User: The target is a polymerase beta nucleotidyltransferase domain-containing protein from the Patescibacteria group. Where does this antibody Fv sit on it?

Target: MKSTDIIIEQLKKTKPQAIILFGSAARGEMGKDSDFDLLVIQETKKDYFDRVREVRAEIRANVPLDIIVLTPKEARELPKKNSFFAQILKEGKLLYGRI

Starting antibody: VH: EVQLVESGGGLVQPGGSLRLSCAASGFTLRDYEMNWVRQAPGKGLEWVGEIDHGDGDDTTHYAESVKGRFTISRDDSKNSLYLQMNSLKTEDTAVYYCARFDSWPADDDNPDDNMEPWGQGTTVTVSS VL: DIVMTQTPLSLSVTPGQPASISCKSSQSLRLYKNIYSLNWVLQKPGQSPQRLIYEASKRDSGVPDRFSGSGSGTDFTLKISRVEAEDVGVYYCMQLERYVTFGQGTKLEIK

The predicted pose of the binder on its target:
């Protein structure tokens, strides 16, 4: 919601292709202290640890966040092989950009 | 079943070169990140480097101790992984393993993707 | 680089007694929520390493339930509730969050 809008604007600095909300917030099941679960899709040559550090460094929100960062290729391929990622794309809500 | 078999180890002089091979069976090697790990005599395990899956543009990464001297490559037609070792030093003496590691969350629906097989190793001795 | 520190480096245990091995990382190994990129690997004498525990707490297929993994963030523990003779070898923790790093290893011996 309002926190989501602030987070999306901050994340745009990393030049994402897409930002997807998933988990309890996407299902409409958020409690007062629930985390926001975000999938960020962006082109990068960085290994996973550095991607997440870079993305997290841009966020100055006062809400708990769990962030996954995939490349566009990973976002196409991992759901075919891994049900964890398939569920994210099935339940996910596009907040910005294009998958 | 799923198996990795290393070969190509041997005795080589300092400054020499050697190429190790790792033949994979029971899975398509290009679909996975593949790794080399070594173990010097009486020492612990040391990661050497990795190669990304084939559709991930074949990006490689190496430990600092071998960067610039070792090169990882893959031949999809032979379902094989390679380690080219150049400018060998006595401290490169070790048993070399190929291994399949996966840092993504486990997928309970695809148990073959949860496996992290290791080969049986091939011995490289760098000695005058 | 993420540094992995194991303690103790050597452990001598009477059969049937418990054992505990600590592993600490220099940085968080959290991949997502309570999923940690931390494995425990056993190398039995004369054998290749083999995985025991993945994601900090999940036992691999065929691993006896006397083995358990726990921990979060930077602090992880492998416990063996009752050590048996077949458990001898060197135990390594290993991080997969940023490339791969192993702990120094803990040699388990029977007293």
């Amino acid at each position: 919601m309002k926190s989501t809008d602030i987070i999306i604007e901050q994340l745009k600095k990393t030049k994402p292709q897409a930002i997807i909300l998933f988990g309890s917030a996407a299902r409409g099941e958020m409690g007062k202290d629930s985390d926001f679960d975000l999938l960020v899709i962006q082109e990068t040559k960085k290994d996973y640890f550095d991607r997440v550090r870079e993305v997290r460094a841009e966020i100055r929100a006062n809400v708990p966040l769990d962030i996954i960062v995939l490349t566009p290729k990973e976002a196409r391929e991992l759901p075919k092989k891994n049900s964890f990622f398939a569920q994210i794309l099935k339940e996910g809500k596009l907040l910005y950009g294009r998958i | 079943e799923v198996q990795l078999v290393e070969s190509g180890g041997g005795l080589v002089q300092p400054g020499g070169s050697l190429r190790l091979s790792c033949a994979a069976s029971g899975f398509t090697l290009r679909d996975y990140e593949m790794n080399w790990v070594r173990q010097a005599p009486g020492k612990g395990l040391e990661w050497v480097g990795e190669i990304d899956h084939g559709d991930g543009d074949d990006t490689t990464h190496y430990a600092e101790s071998v960067k610039g001297r070792f090169t990882i490559s893959r031949d999809d037609s032979k379902n094989s992984l390679y380690l080219q070792m150049n400018s060998l030093k006595t401290e490169d003496t070790a048993v070399y393993y190929c291994a399949r590691f996966d840092s993504w969350p486990a997928d309970d629906d695809n148990p073959d993707d949860n496996m992290e097989p290791w080969g049986q190793g091939t011995t490289v001795t760098v000695s005058s | 680089d993420i540094v992995m520190t194991q303690t103790p480096l050597s452990l001598s245990v009477t059969p049937g007694q418990p054992a505990s091995i600590s592993c600490k990382s220099s940085q968080s190994l959290r991949l997502y929520k309570n999923i940690y990129s931390l494995n425990w690997v056993l190398q039995k004498p004369g054998q290749s390493p083999q995985r025991l525990i993945y994601e900090a707490s999940k036992r691999d297929s065929g691993v006896p339930d006397r083995f358990s993994g726990s921990g979060s963030g930077t602090d992880f523990t492998l416990k063996i509730s009752r050590v048996e003779a077949e458990d001898v070898g060197v135990y390594y923790c290993m991080q997969l969050e940023r490339y791969v790093t192993f702990g120094q290893g803990t040699k388990l011996e029977i007293k």

Advisor: The site includes aromatic Y48 and F49 beside D47, acidic D37 and D66, and a largely helical stretch from K73 to F85. Target residues have no prefix, while H: and L: mark the heavy and light chains, each numbered sequentially. All structures and outcomes here are computed, not measured.

User: What does L:E97->F + L:R98->S do?

Advisor: Both original residues lie against F49, and L:R98 forms salt bridges with D47 and D50. The pair ranks higher and becomes the baseline, the design that further replacements build on. L:F97 contacts Y48 and F49, while L:S98 hydrogen-bonds to D47. Better aromatic packing may outweigh the lost salt bridges, though neither replacement is tested alone.

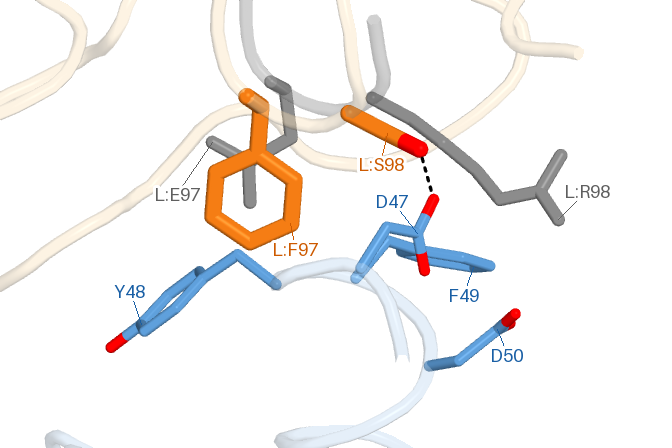
L:E97->F + L:R98->S beside D47, Y48, F49 and D50, with old side chains gray, new ones orange and target residues blue. These views use one predicted model apiece and draw its polar contacts as dashes; the discussion ignores those that don't recur across predictions.

User: How about H:S103->L + L:Y99->G?

Advisor: H:S103 has no stable contact, and L:Y99 rests against D47. This step brings a large predicted gain and is carried forward. H:L103 meets Y48, and the L:G99 backbone hydrogen-bonds to D47. The antibody also shifts, pairing H:D31 with K73 and H:H53 with E74, while H:W104 leaves L70. Adding a hydrophobic group in one loop and removing bulk from another may allow a better overall fit.

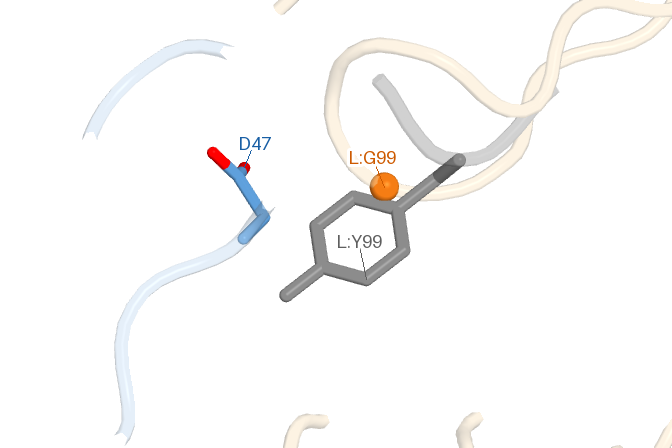
L:Y99->G beside D47.

User: And L:Q27->F?

Advisor: The glutamine in CDR-L1 touches F49. Its replacement is predicted to be neutral, so the baseline stays. Phenylalanine touches F49 too, suggesting that a ring adds little to this contact.

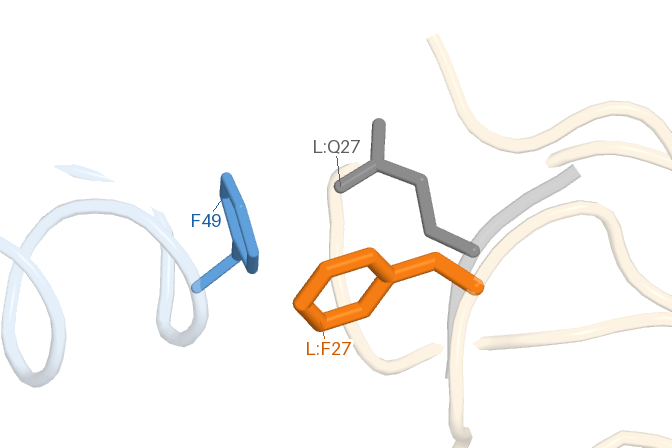
L:Q27->F next to F49.

User: What happens with H:D55->M + H:D57->L?

Advisor: These CDR-H2 aspartates form salt bridges with R76 and K45, respectively. The modelled interaction gets weaker, and the pair is dropped. H:M55 lies against K73, H:L57 only grazes E43 and K45, and the links from H:D31 to K73 and H:H53 to E74 disappear. Hydrophobic side chains probably cannot substitute for charge pairing on this surface.

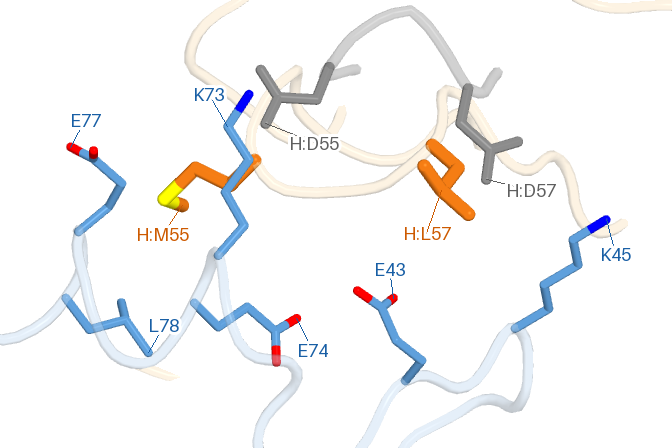
H:D55->M + H:D57->L near E43, K45, K73 and E74, with the old binder overlaid on the new pose.

User: What about H:T59->D + L:L31->I?

Advisor: H:T59 contacts K45, and L:L31 contacts Y48. This variant ranks lower and is set aside. H:D59 gains a salt bridge to K45 and L:I31 still meets Y48, so the contacts do not explain the loss.

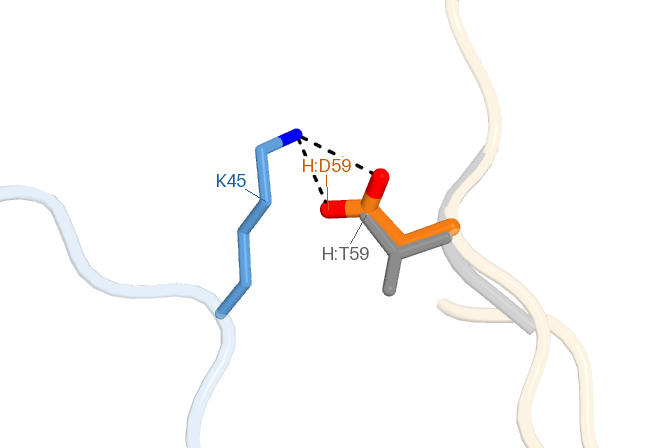
H:T59->D beside K45.

User: How does H:D107->L fare?

Advisor: This CDR-H3 aspartate sits against N82 and S83, hydrogen-bonding to the side chain and backbone of S83, while its own backbone bonds to that of K81. Predicted binding is weaker with leucine, so aspartate stays. Of those contacts, leucine keeps only N82. The likely cost is the hydrogen-bond network, which a nonpolar side chain cannot sustain.

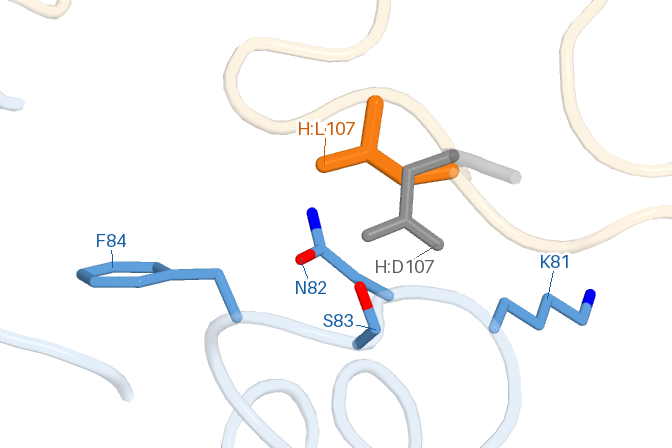
H:D107->L with K81, N82, S83 and F84.

User: What comes of H:G54->A + L:G99->D?

Advisor: H:G54 just brushes K73, and L:G99 bonds to D47 through its backbone. The ranking hardly moves, and neither replacement is kept. H:A54 makes a backbone hydrogen bond to K73. L:D99 preserves the D47 bond but puts two negative charges close together, so favorable and unfavorable effects may cancel.

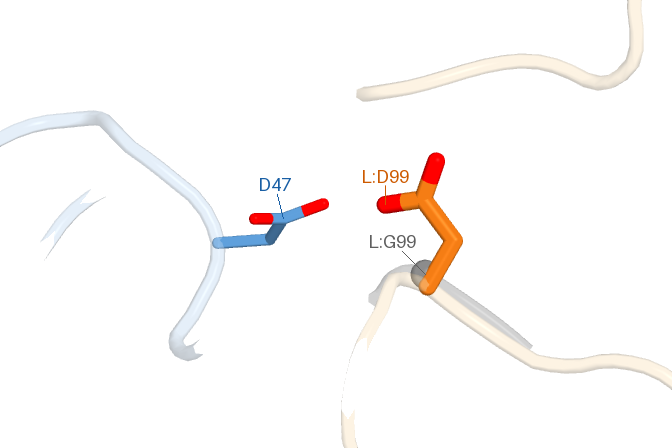
L:G99->D next to D47.

User: And H:N110->D?

Advisor: The asparagine leans on K81. Predicted binding is about the same, leaving the baseline in place. Aspartate finds no lasting partner, but nearby H:D108 picks up packing and a backbone hydrogen bond with K81, which may compensate.

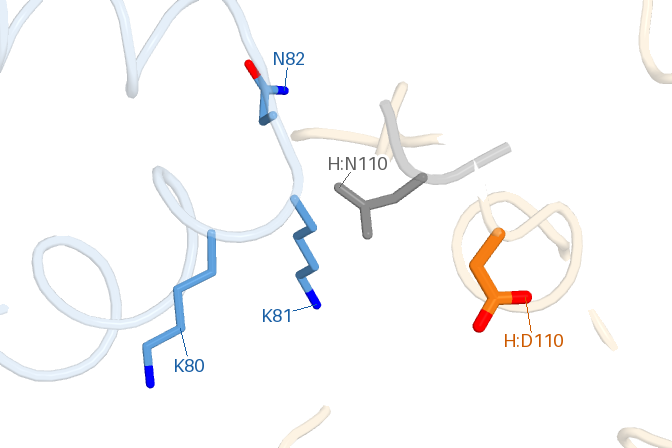
H:N110->D near K80, K81 and N82.

User: What does L:F97->T + L:S98->D change?

Advisor: L:F97 contacts Y48 and F49 and shares a backbone hydrogen bond with F49. L:S98 touches F49 and bonds to D47. The step is predicted to be neutral and is not adopted. Threonine still reaches both aromatics, and L:I2 joins in at F49, while L:D98 sits near the like charges of D47 and D50. A ring at L:97 therefore seems dispensable.

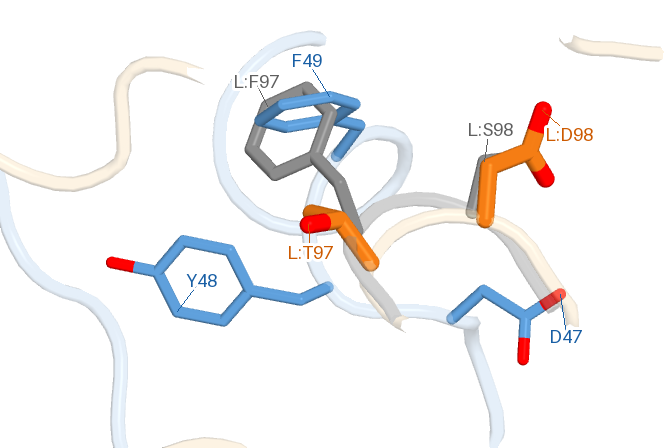
L:F97->T + L:S98->D beside D47, Y48 and F49.

User: How about H:R30->D + H:D109->H?

Advisor: H:R30 lies near the similarly positive K73, and H:D109 has no consistent contact. The variant ranks level with the baseline, which stays. H:D30 makes a backbone hydrogen bond to K73, and H:H109 touches S83. The contacts leave unclear why removing the apparent repulsion brings no benefit.

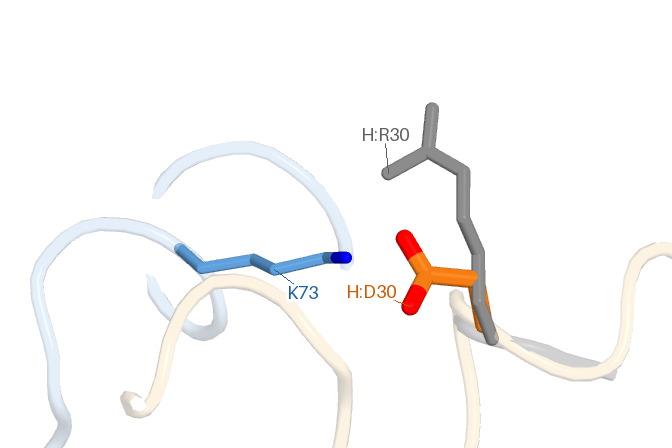
H:R30->D beside K73.

User: What about L:F97->Y?

Advisor: Phenylalanine lies against Y48 and F49, with its backbone bonded to F49. The modelled interaction is essentially unchanged, so the baseline holds. Tyrosine reproduces these contacts, and its hydroxyl apparently contributes nothing useful.

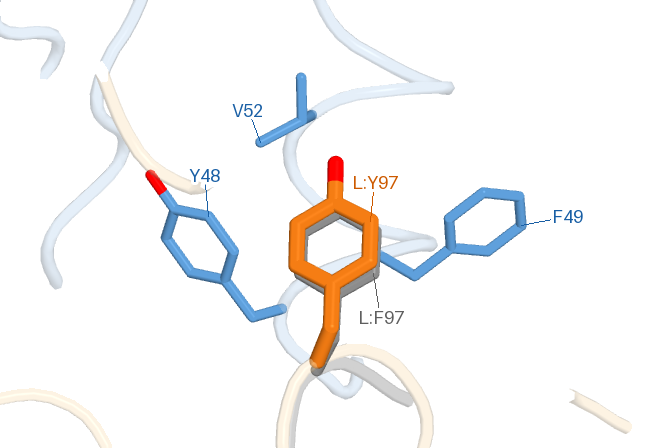
L:F97->Y with Y48, F49 and V52.

User: And L:L31->Y + L:F97->H?

Advisor: Both existing residues contact Y48, and L:F97 also engages F49. The result is a large predicted loss, and the pair is discarded. Yet those contacts persist, and L:Y31 adds a backbone hydrogen bond to Y48, so contacts alone offer no explanation. Tyrosine may be too bulky at L:31, or histidine poorly suited to L:97, but this step cannot separate them.

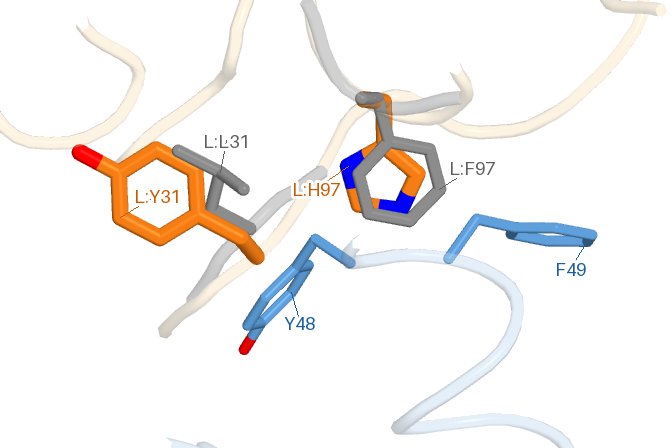
L:L31->Y + L:F97->H beside Y48 and F49.

User: What happens with L:F97->G?

Advisor: This removes the ring resting on Y48 and F49. Predicted binding is stronger, and glycine enters the baseline. Its backbone hydrogen-bonds to the backbones of both Y48 and F49, while L:I2 and L:L29 settle against F49 and L:S98 loses that contact. Having no side chain probably lets CDR-L3 fit the target's main chain more closely, with neighbors supplying the packing. That would also explain why threonine and tyrosine offer no such advantage.

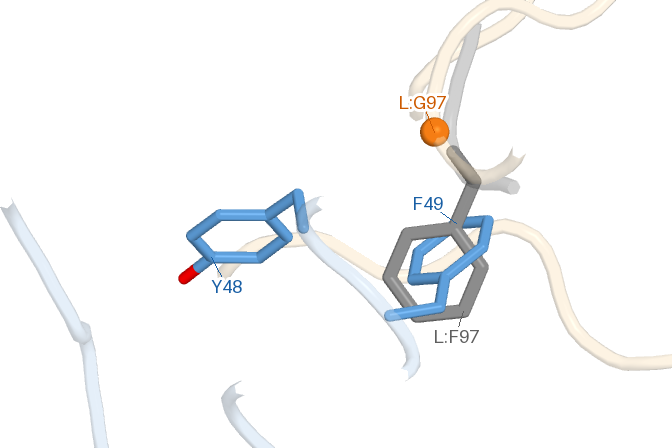
L:F97->G beside Y48 and F49.

User: How does H:E50->R + H:P105->T fare?

Advisor: H:E50 sits near D47, another acid, and the H:P105 backbone bonds to N82. There is no clear predicted gain or loss, so neither is retained. Arginine forms a salt bridge with D47, and threonine keeps the N82 bond. The new charge pair may only repay the cost of shedding water.

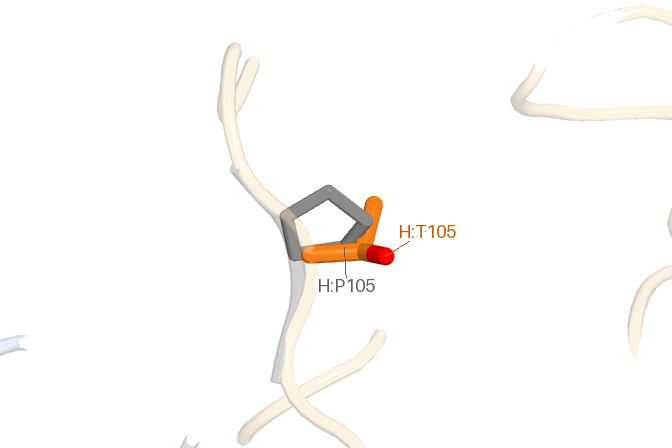
H:P105->T, with no target residue near enough to show.

User: What does H:W104->V + H:D107->L do?

Advisor: H:W104 nestles among Y48, I68, L78 and F85, while H:D107 hydrogen-bonds with K81 and S83. The combination is predicted to be strongly deleterious and is rejected. Valine makes no stable contact, and leucine touches F84 with a backbone bond to N82. The salt bridges from H:D31 to K73 and H:D55 to R76 also vanish. H:D107->L alone gives a smaller loss on an earlier baseline, so removing tryptophan from its hydrophobic patch probably adds to the damage.

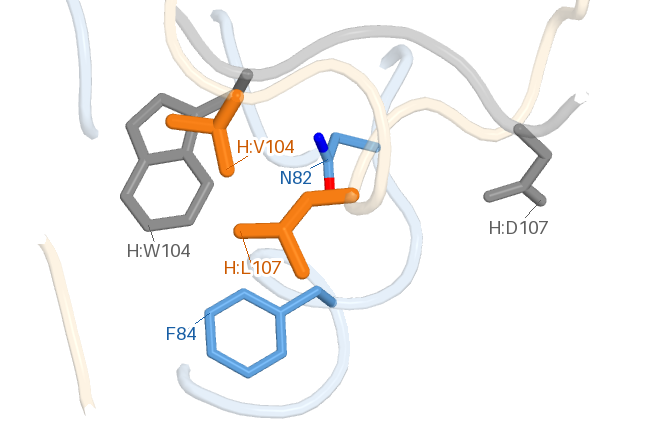
H:W104->V + H:D107->L near N82 and F84, with the old binder overlaid on the new pose.

User: What about L:R30->Q + L:Y32->F?

Advisor: L:R30 forms a salt bridge with D66. L:Y32 lies among F22, D37, D66, I68 and F84 and hydrogen-bonds to D37. The pair ranks about the same and is not carried forward. Glutamine merely skims F49, while phenylalanine keeps the packing without the hydrogen bond. The ring likely matters more than either lost polar link.

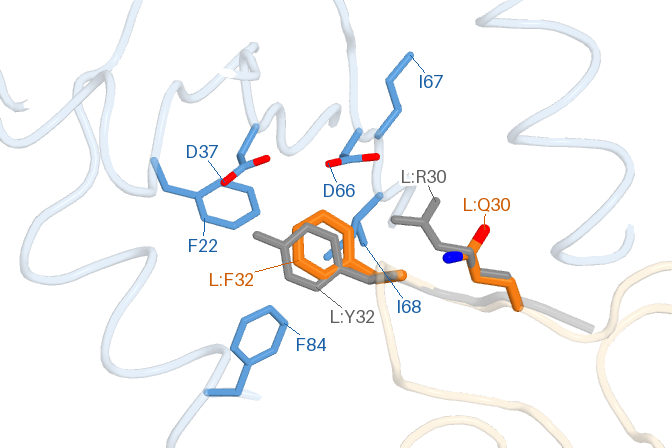
L:R30->Q + L:Y32->F with F22, D37, D66, I68 and F84.

User: And H:P105->N + L:L29->I?

Advisor: The proline's backbone bonds to N82, and the leucine touches F49. Modelled binding holds steady, as does the baseline. Both contacts survive, plausibly because one uses only the main chain and the other passes to a similar hydrophobic group.

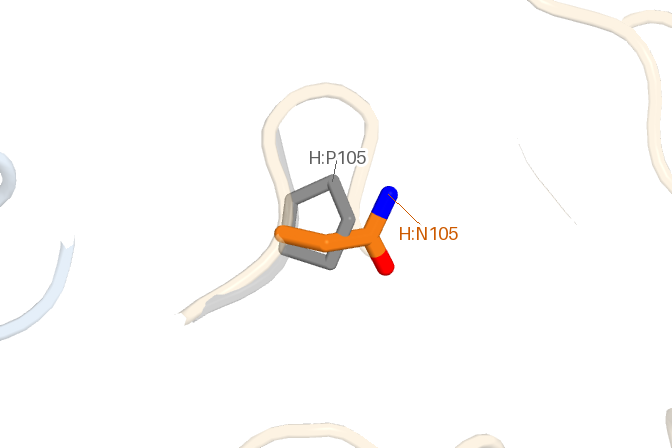
H:P105->N, with no target residue within drawing range.

User: What comes of H:N110->H?

Advisor: In this baseline, the asparagine makes only glancing contact with K81. Histidine is predicted to be neutral and is not kept. It rests on K81 and hydrogen-bonds to the K80 backbone. Since aspartate is also neutral here, this position seems to contribute little.

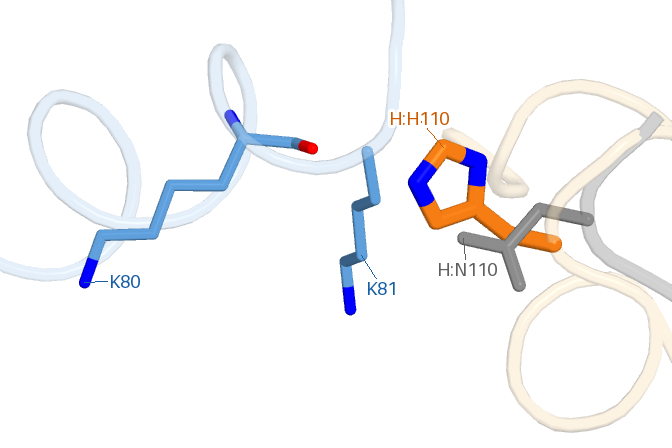
H:N110->H beside K80 and K81.

User: Which design ranks highest overall?

Advisor: The one carrying H:S103->L + L:E97->G + L:R98->S + L:Y99->G, whose predicted binding is far stronger than that of the starting antibody.

Its sequence: VH: EVQLVESGGGLVQPGGSLRLSCAASGFTLRDYEMNWVRQAPGKGLEWVGEIDHGDGDDTTHYAESVKGRFTISRDDSKNSLYLQMNSLKTEDTAVYYCARFDLWPADDDNPDDNMEPWGQGTTVTVSS VL: DIVMTQTPLSLSVTPGQPASISCKSSQSLRLYKNIYSLNWVLQKPGQSPQRLIYEASKRDSGVPDRFSGSGSGTDFTLKISRVEAEDVGVYYCMQLGSGVTFGQGTKLEIK

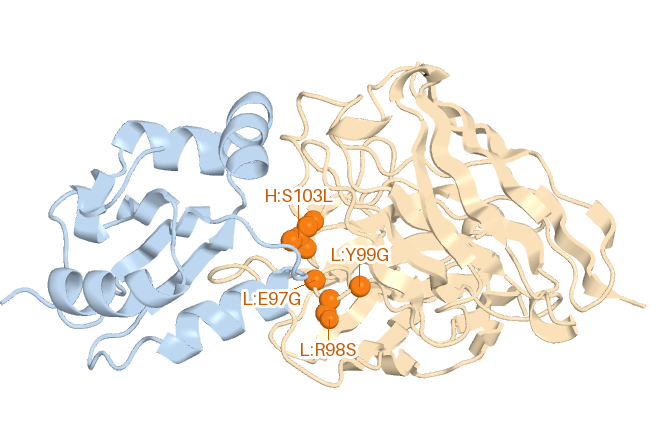
The whole final complex, with the target pale blue, the binder pale orange and side chains that differ from the start as orange spheres.

User: So what does this target want from a binder?

Advisor: The predictions favor small CDR-L3 residues whose backbone can hydrogen-bond along D47, Y48 and F49, with glycine at L:97 and L:99. Aliphatic side chains at H:103, L:2, L:29 and L:31 then cover the two target rings. Among the retained replacements, only glycine at L:97 shows its benefit in isolation.

In CDR-H3, they favor a large aromatic at H:104 for the patch formed by Y48, I68, L78 and F85, and aspartate at H:107 to bond with S83. Acidic residues suit the basic surface around K45, K73 and R76, although adding another is no guarantee of improvement. L:32 packs broadly as either tyrosine or phenylalanine, and L:K33 pairs with D37 and D66, though its contribution is untested. L:27, H:105 and H:110 tolerate the replacements tried.

The predictions argue against making H:55 and H:57 both hydrophobic, or placing leucine at H:107, especially while shrinking H:104. Leucine is also the safer choice at L:31, since both paired steps that replace it rank lower.